Student: The site on this Verrucomicrobiales magnesium transporter is mostly β-strand, mixing greasy and aromatic side chains with polar groups. How does an antibody Fv cover the former while giving the latter hydrogen-bond partners?

The target is: MPSLEAPSDKPYPFVYFITIKNNSNQKVKIFGRKWILTSKDGQKLVVEGEGVVGQFPEILAGEEFNYNSYHVISCDSQVGGAFFGETNNGIPIYTKIPSFELTIPKWA

The starting Fv is: VH: QVQLVQSGAEVKKPGSSVKVSCKASGGSFSSDDHMISWVRQAPGQGLEWMGGITPYIDITNYAQKFQGRVTITADESTSTAYMELSSLRSEDTAVYYCARDAGNFSFYVWGQGTTVTVSS VL: DIQMTQSPSSVSTSVGDRVTITCRASQDIKTALAWYQQKPGKAPKLLIYDASNLFSGVPSRFSGSGSGTDFTLTISTLQPEDFATYYCQQGIKLPLTFGGGTKVDIK

A model of the two together, with the target as the first chain:
């Protein structure tokens, strides 16, 4: 579940905290992520890339990988996304993140 | 594997300006929204974040201390970021680094540093 | 601005010793804390991100812990190449801020 730290100014990076938990019985490797930020005015920003925070985490069965990241936004946005990877056997995985809100504070 | 190569050392008079370049090679500023930051270190002192640019969306953020004196820009066609500091004073003598994070404000790649000496 | 207070400012120690460096943030930064190693004349190198995650290629004798306001970097068995200055840095709020540094010297 991501944790959010809302900045006081616009445009400003919002820092969020993510846990990727491997509930399977196999080791998984994460190859990349895709994020879709949908602003309240309907505009979409798609961010995708290799790895997670510059790395390709290998997460053992039953273990987790915790990290923080940020996105720079100029207005309130709803965030969705997914991680992509594979198991030891080369079986592709896709894990969707629950949608959440980034809200620019009205005050400092 | 990304490398950041900075322009060479500078000696400047008080009141003048300096512009330091930072060229990325082995990668690009790319389509993600990661920031390229400028961090300085005065002789015998710690590290101080000055500001950064997110080239994908062309947004800059500055530390309040430097607001009005620093201008950070990027040229995506050459994969080069620039930091210009104006109205130089002796306390601006420092090594200036550019640094790139991986989307988490942890700087995993640093330029070699550019020494700027401000003296009369 | 979030102030980062490191202690000790220096430590004299021997190869093989366990070294512990602490970092305190003036407000809650959750786990958005990085540790860097810097040798004279060189740029800093990232060791730890998100308080406890070891960056790729960093020896396992380095570890990080903590959350909220209190953080620790530990070198379990100091090696000769570990004599350097270490900095913490918060990455939750602009302006990004660093601790004052901890110099680890040979005894």
């Amino acid at each position: 579940m991501p944790s959010l730290e809302a900045p006081s100014d616009k445009p400003y990076p919002f820092v969020y905290f993510i846990t990727i938990k491997n509930n399977s019985n196999q080791k998984v490797k994460i190859f990349g992520r895709k994020w879709i930020l949908t602003s309240k005015d309907g505009q979409k920003l798609v961010v995708e890339g290799e790895g997670v925070v510059g790395q390709f985490p290998e997460i053992l069965a039953g273990e987790e990988f915790n990290y923080n990241s940020y996105h720079v936004i100029s207005c309130d946005s709803q965030v969705g996304g997914a991680f992509f990877g594979e198991t030891n056997n080369g079986i592709p995985i896709y894990t969707k993140i629950p949608s959440f809100e980034l809200t620019i504070p009205k005050w400092a | 594997q990304v490398q950041l190569v900075q322009s060479g050392a500078e000696v400047k008079k008080p009141g003048s300006s300096v512009k330091v370049s930072c060229k990325a090679s082995g990668g690009s500023f790319s389509s993600d929204d990661h920031m390229i930051s400028w961090v300085r270190q005065a002789p015998g002192q710690g590290l101080e974040w000055m500001g950064g640019i997110t080239p994908y969306i062309d947004i800059t953020n500055y530390a309040q201390k430097f607001q009005g004196r620093v201008t950070i820009t990027a040229d995506e066609s050459t994969s080069t970021a620039y930091m210009e500091l104006s109205s130089l004073r002796s306390e601006d003598t420092a090594v200036y680094y550019c640094a790139r994070d991986a989307g988490n404000f942890s700087f995993y790649v640093w330029g070699q540093g550019t020494t700027v000496t401000v003296s009369s | 601005d979030i102030q980062m207070t490191q202690s000790p400012s220096s430590v004299s120690t021997s190869v093989g010793d366990r070294v512990t460096i602490t970092c305190r943030a003036s407000q809650d930064i959750k786990t958005a804390l990085a540790w860097y190693q810097q040798k004279p004349g060189k740029a800093p190198k990232l060791l730890i991100y998100d308080a406890s995650n070891l960056f790729s290629g960093v020896p396992s004798r380095f570890s990080g812990s903590g959350s909220g306001t209190d953080f620790t970097l530990t070198i379990s068995t100091l090696q000769p190449e570990d004599f350097a200055t270490y900095y913490c840095q918060q990455g939750i709020k602009l302006p990004l801020t660093f601790g004052g540094g901890t110099k680890v010297d040979i005894k």

Tutor: We can compare each design with the template, the best so far, numbering sequentially along each chain. Every structure and outcome here is a computed prediction of the interface, not a measurement.

Student: What does VH N104W do to the strength of the complex?

Tutor: It is predicted to weaken it greatly. VH Asn104, in CDR-H3, rests against target Val53 and Asn68. With tryptophan, the antibody cannot be placed reliably, so I can only infer that the indole is too bulky.

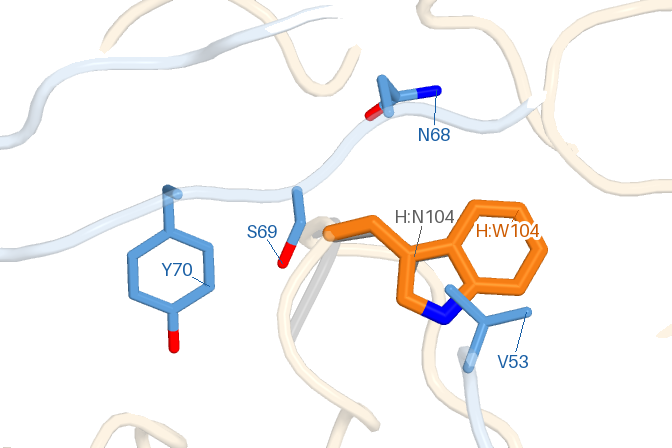
VH N104W near target Val53 and Asn68, with the old side chain gray, the new one orange and target residues blue. Each close-up shows one of several predicted models, with close polar atoms joined by dashes; the text follows the consensus of the predictions, so the two can differ.

Student: Explain what VL N53E does to binding.

Tutor: It impairs predicted binding. VL Asn53, in CDR-L2, hydrogen-bonds to the backbone of target Asn66. The mutant's placement is uncertain, but glutamate is longer and cannot donate a hydrogen bond, which may explain the loss.

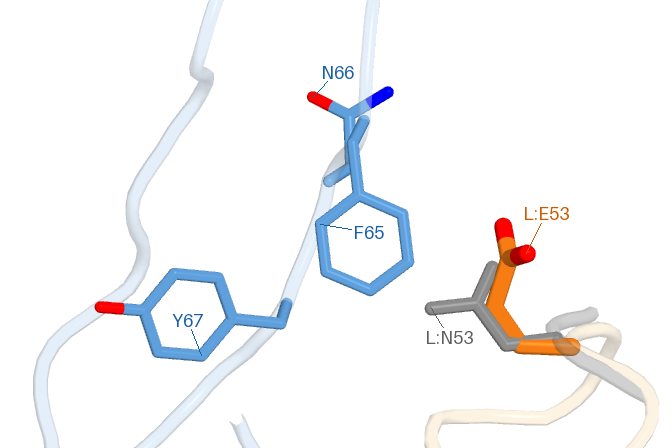
VL N53E beside target Phe65, Asn66 and Tyr67.

Student: Could you estimate whether VH F105L with VL L94N strengthens, weakens or preserves binding?

Tutor: It weakens it sharply, by this estimate. VH Phe105 lies against target Pro13, Val15 and Tyr70, and VL Leu94 against Tyr12 and Pro13. No dependable arrangement emerges. Both mutations plausibly reduce nonpolar coverage around Pro13.

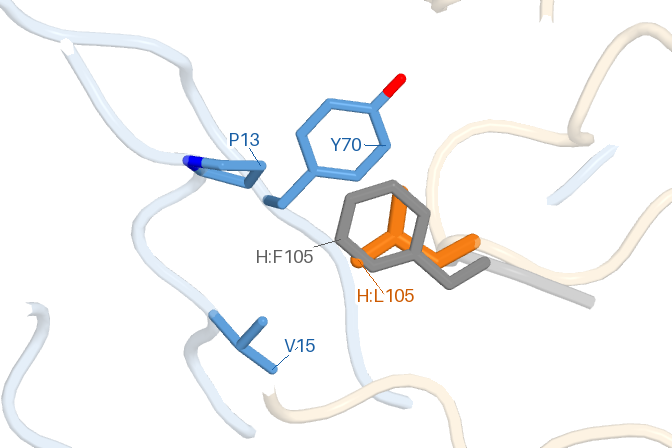
VH F105L near target Pro13, Val15 and Tyr70.

Student: I'm tempted to drop VH D33A. Would I miss a better binder?

Tutor: No, it is predicted to bind about the same, so the template stays. In CDR-H1, alanine keeps the aspartate's contact with target Val47 but loses its hydrogen bond to His71. VL Tyr49's bond to target Gln55 also goes. Neither seems essential.

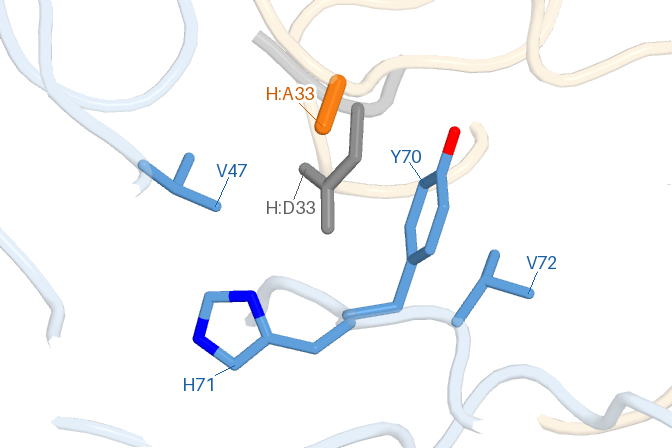
VH D33A near target Val47 and His71.

Student: What does VH I57Y with VL D50L do to the complex?

Tutor: It weakens it, in the prediction. VH Ile57 touches target Val72, while VL Asp50 hydrogen-bonds to Asn68 and the Tyr67 backbone. Leucine's side chain can make neither bond, though without a trustworthy structure I cannot separate that from tyrosine's added bulk.

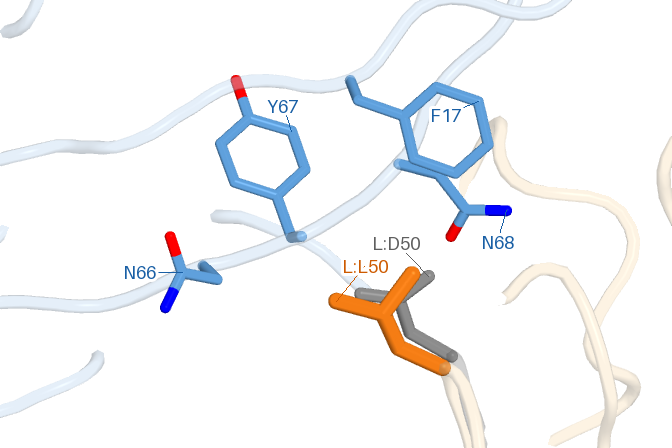
VL D50L near target Tyr67 and Asn68.

Student: Explain the effect of VH F105L with VL T31I/L94F.

Tutor: Modelled binding is badly impaired, and the orientation is unresolved. In the template, VL Thr31 only grazes target Phe17 and Asn68, while VH Phe105 and VL Leu94 share Pro13. Keeping VL position 94 hydrophobic does not rescue this combination.

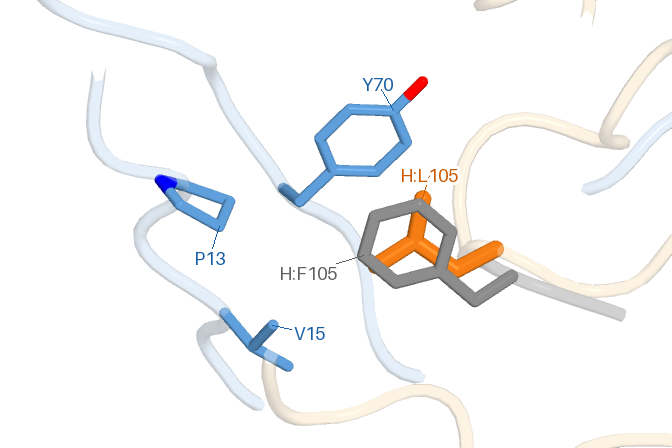
VH F105L beside target Pro13, Val15 and Tyr70.

Student: What is your best estimate for VH N104R/F105Q?

Tutor: Much weaker binding, by this estimate, with no reliable geometry. A long, charged side chain replaces the asparagine by target Val53, and an amide replaces the ring on Pro13, Val15 and Tyr70. Either could suit these largely nonpolar neighbours poorly.

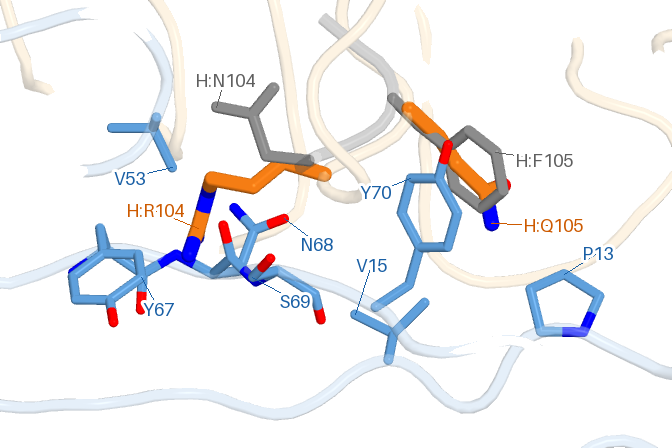
VH N104R/F105Q laid onto the earlier design's pose, near target Pro13, Val15, Val53 and Tyr70.

Student: Would skipping VH Y56R with VL F55W mean missing a better binder?

Tutor: Yes, it is predicted to bind better and becomes the template. VH Arg56, in CDR-H2, gives up the tyrosine's packing on target Leu45 but still bonds to the Val46 backbone. VL Trp55 covers target Gly54 as well as Gln55, although VL Tyr49 loses its bond to Gln55. The broader ring may help, but neither mutation appears alone.

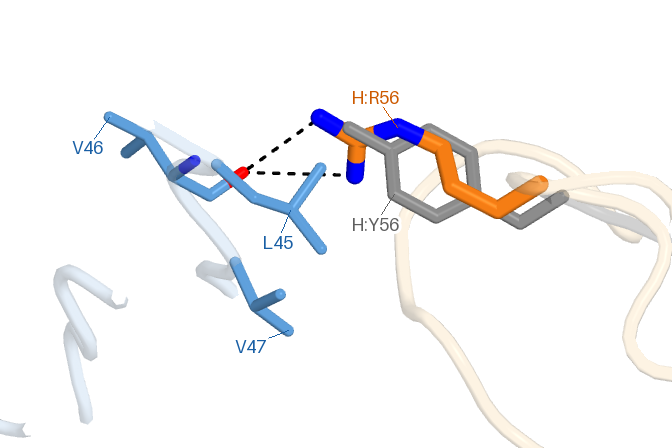
VH Y56R beside target Leu45, Val46 and Val47.

Student: What does VH T54V/I59R with VL D50L do?

Tutor: It weakens the modelled complex. VH Val54 sits closer against target Val72, while VH Arg59 keeps Pro11, leaves Val72 and bonds to Ser74. VL Leu50 touches target Phe17, Asn66, Tyr67 and Asn68, but loses the aspartate's hydrogen bond to Asn68. Both designs containing D50L decline, suggesting that extra packing cannot replace that polar partner.

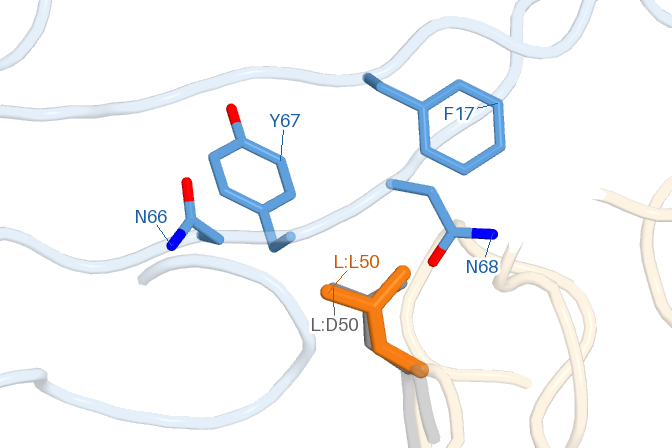
VL D50L among target Phe17, Asn66, Tyr67 and Asn68.

Student: Explain what VH D32G/D33G/F105L does to binding.

Tutor: It impairs it, according to the model. VH position 32 remains marginal, Gly33 loses target Val47 and His71, and Leu105 keeps Pro13 and Tyr70 but no longer reaches Val15. Two glycines may also loosen CDR-H1.

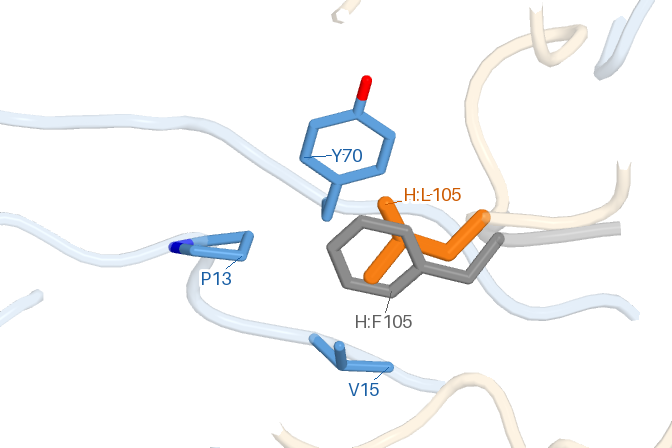
VH F105L near target Pro13, Val15 and Tyr70.

Student: Could you estimate the effect of VH G103I/N104D with VL N53V?

Tutor: It greatly weakens predicted binding and leaves the placement uncertain. VH Gly103's backbone bonds to target Ser69 and Tyr70, a close approach that branched isoleucine might obstruct. Aspartate also puts charge by target Val53, and VL Val53 lacks the amide that bonds to the target's Asn66 backbone.

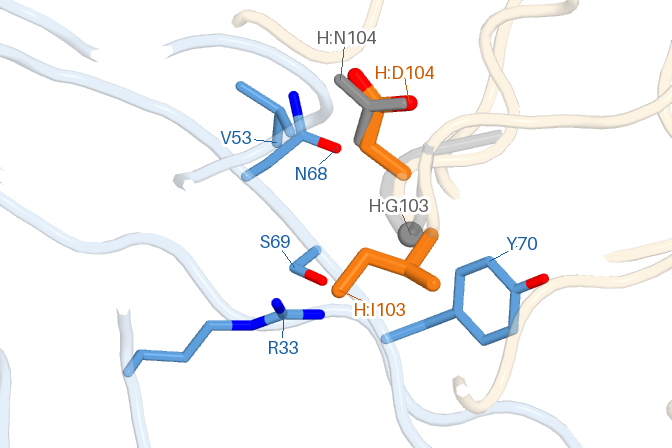
VH G103I/N104D near target Val53, Asn68, Ser69 and Tyr70.

Student: I'm tempted to drop VH G103S. Would I miss anything?

Tutor: Yes, predicted binding improves, so this is now the template. Serine preserves glycine's backbone bonds to target Ser69 and Tyr70, and VH Asp33 gains a backbone bond to Tyr70. Meanwhile, VH Asn61 loses its bond to target Pro11, and VH Asn104 leaves Asn68. That trade does not clearly explain the gain; perhaps serine steadies the loop while remaining small enough to fit.

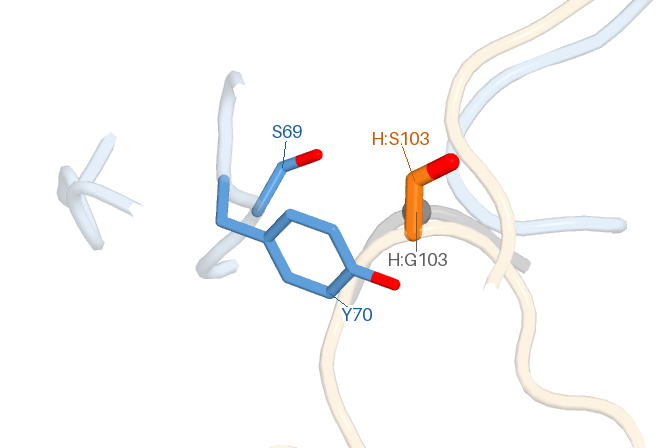
VH G103S beside target Ser69 and Tyr70.

Student: What does VH D32F/P55L/I59L do to the complex?

Tutor: It strengthens it, in the prediction, and is carried forward. VH Asp32 only brushes target Arg33, whereas Phe32 nestles among Arg33, Trp35, Val47, Glu48, Gly49 and His71. VH Leu59 adds target Lys10 to Pro11, and Leu55, like the proline, makes no lasting contact. VH Ser31 and Arg56 gain bonds to the target backbone at Glu48 and Val72, respectively, while VH Asp33 loses its bond to Tyr70. The ring looks the likeliest contributor, but is not isolated.

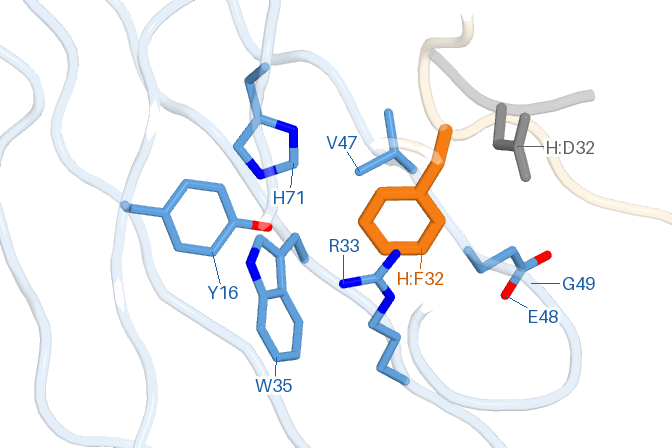
VH D32F among target Arg33, Trp35, Val47, Glu48, Gly49 and His71.

Student: Explain the effect of VH F105L with VL I29K/G91N.

Tutor: It impairs computed binding. VH Leu105 retains target Tyr70 but loses Pro13 and Val15, and VL Lys29 and Asn91 stay peripheral. VH Ser103 also loses side-chain bonds to target Ser69 and the Tyr70 backbone that it makes in this template. VL Ile92 picks up Val15 and VH Asp33 regains its Tyr70 bond, apparently without compensating.

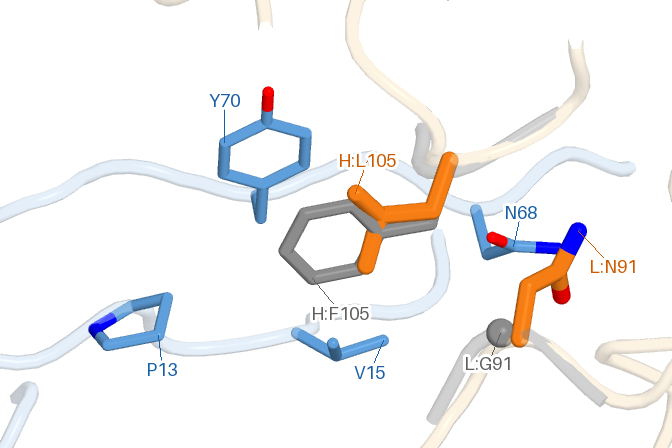
VH F105L and VL G91N near target Pro13, Val15, Asn68 and Tyr70.

Student: What is your estimate for VH I57N/N104D with VL L94F?

Tutor: Weaker binding, by this estimate. VH Asn57 gives up most of isoleucine's packing on target Pro11 and Val72. VH Asp104 keeps Val53 and adds Asn68, while VL Phe94 still meets Pro13. Elsewhere, VH Leu59 gains target Val72 and Ile73, but VH Ser31 loses its bonds to Glu48 and Phe32 leaves Arg33. I suspect those losses matter, though I cannot single out a mutation.

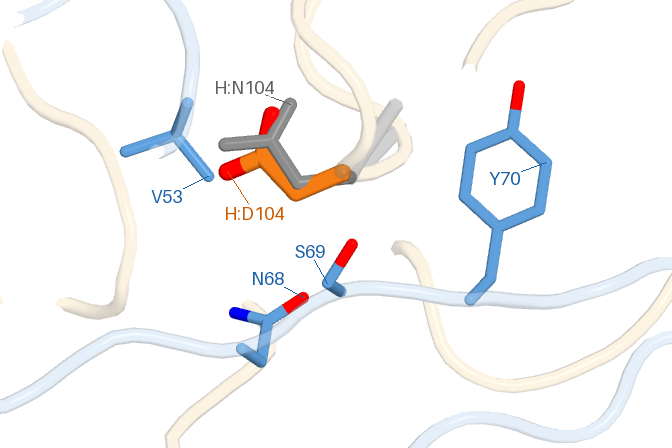
VH N104D near target Val53 and Asn68.

Student: Which design comes out best overall?

Tutor: The one carrying VH D32F/P55L/Y56R/I59L/G103S and VL F55W. It is predicted to bind far better than the start, with a confidently modelled interface.

Its sequence is: VH: QVQLVQSGAEVKKPGSSVKVSCKASGGSFSSFDHMISWVRQAPGQGLEWMGGITLRIDLTNYAQKFQGRVTITADESTSTAYMELSSLRSEDTAVYYCARDASNFSFYVWGQGTTVTVSS VL: DIQMTQSPSSVSTSVGDRVTITCRASQDIKTALAWYQQKPGKAPKLLIYDASNLWSGVPSRFSGSGSGTDFTLTISTLQPEDFATYYCQQGIKLPLTFGGGTKVDIK

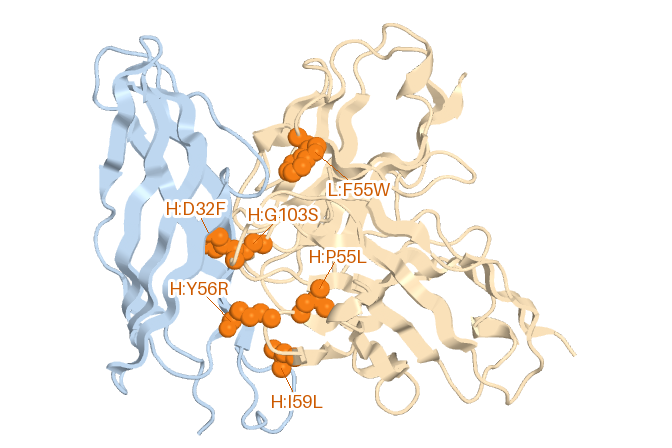
The whole final complex, with the target pale blue, the binder pale orange and side chains that differ from the start as orange spheres.

Student: So what does this target want from a binder?

Tutor: The predictions favor hydrogen bonds to its strands, flanked by hydrophobic packing. At the centre, they favor a small serine at VH 103, bonding to target Ser69 and Tyr70, with VH Asp101 also engaging Tyr70. They favor aromatic rings at VH 105, over target Pro13, Val15 and Tyr70; at VH 32, beside Trp35 and His71; and at VL 55, over Gly54 and Gln55. Aliphatic side chains suit VH 57 and 59 near target Pro11, while polar VL Asp50 and Asn53 serve the strand from Asn66 to Asn68.

They disfavor tryptophan at VH 104 and glutamate at VL 53. Less certainly, because these mutations only appear in combinations, they argue against shrinking VH Phe105, putting a branched side chain at VH 103 or charge at VH 104, and making VL Asp50 greasy.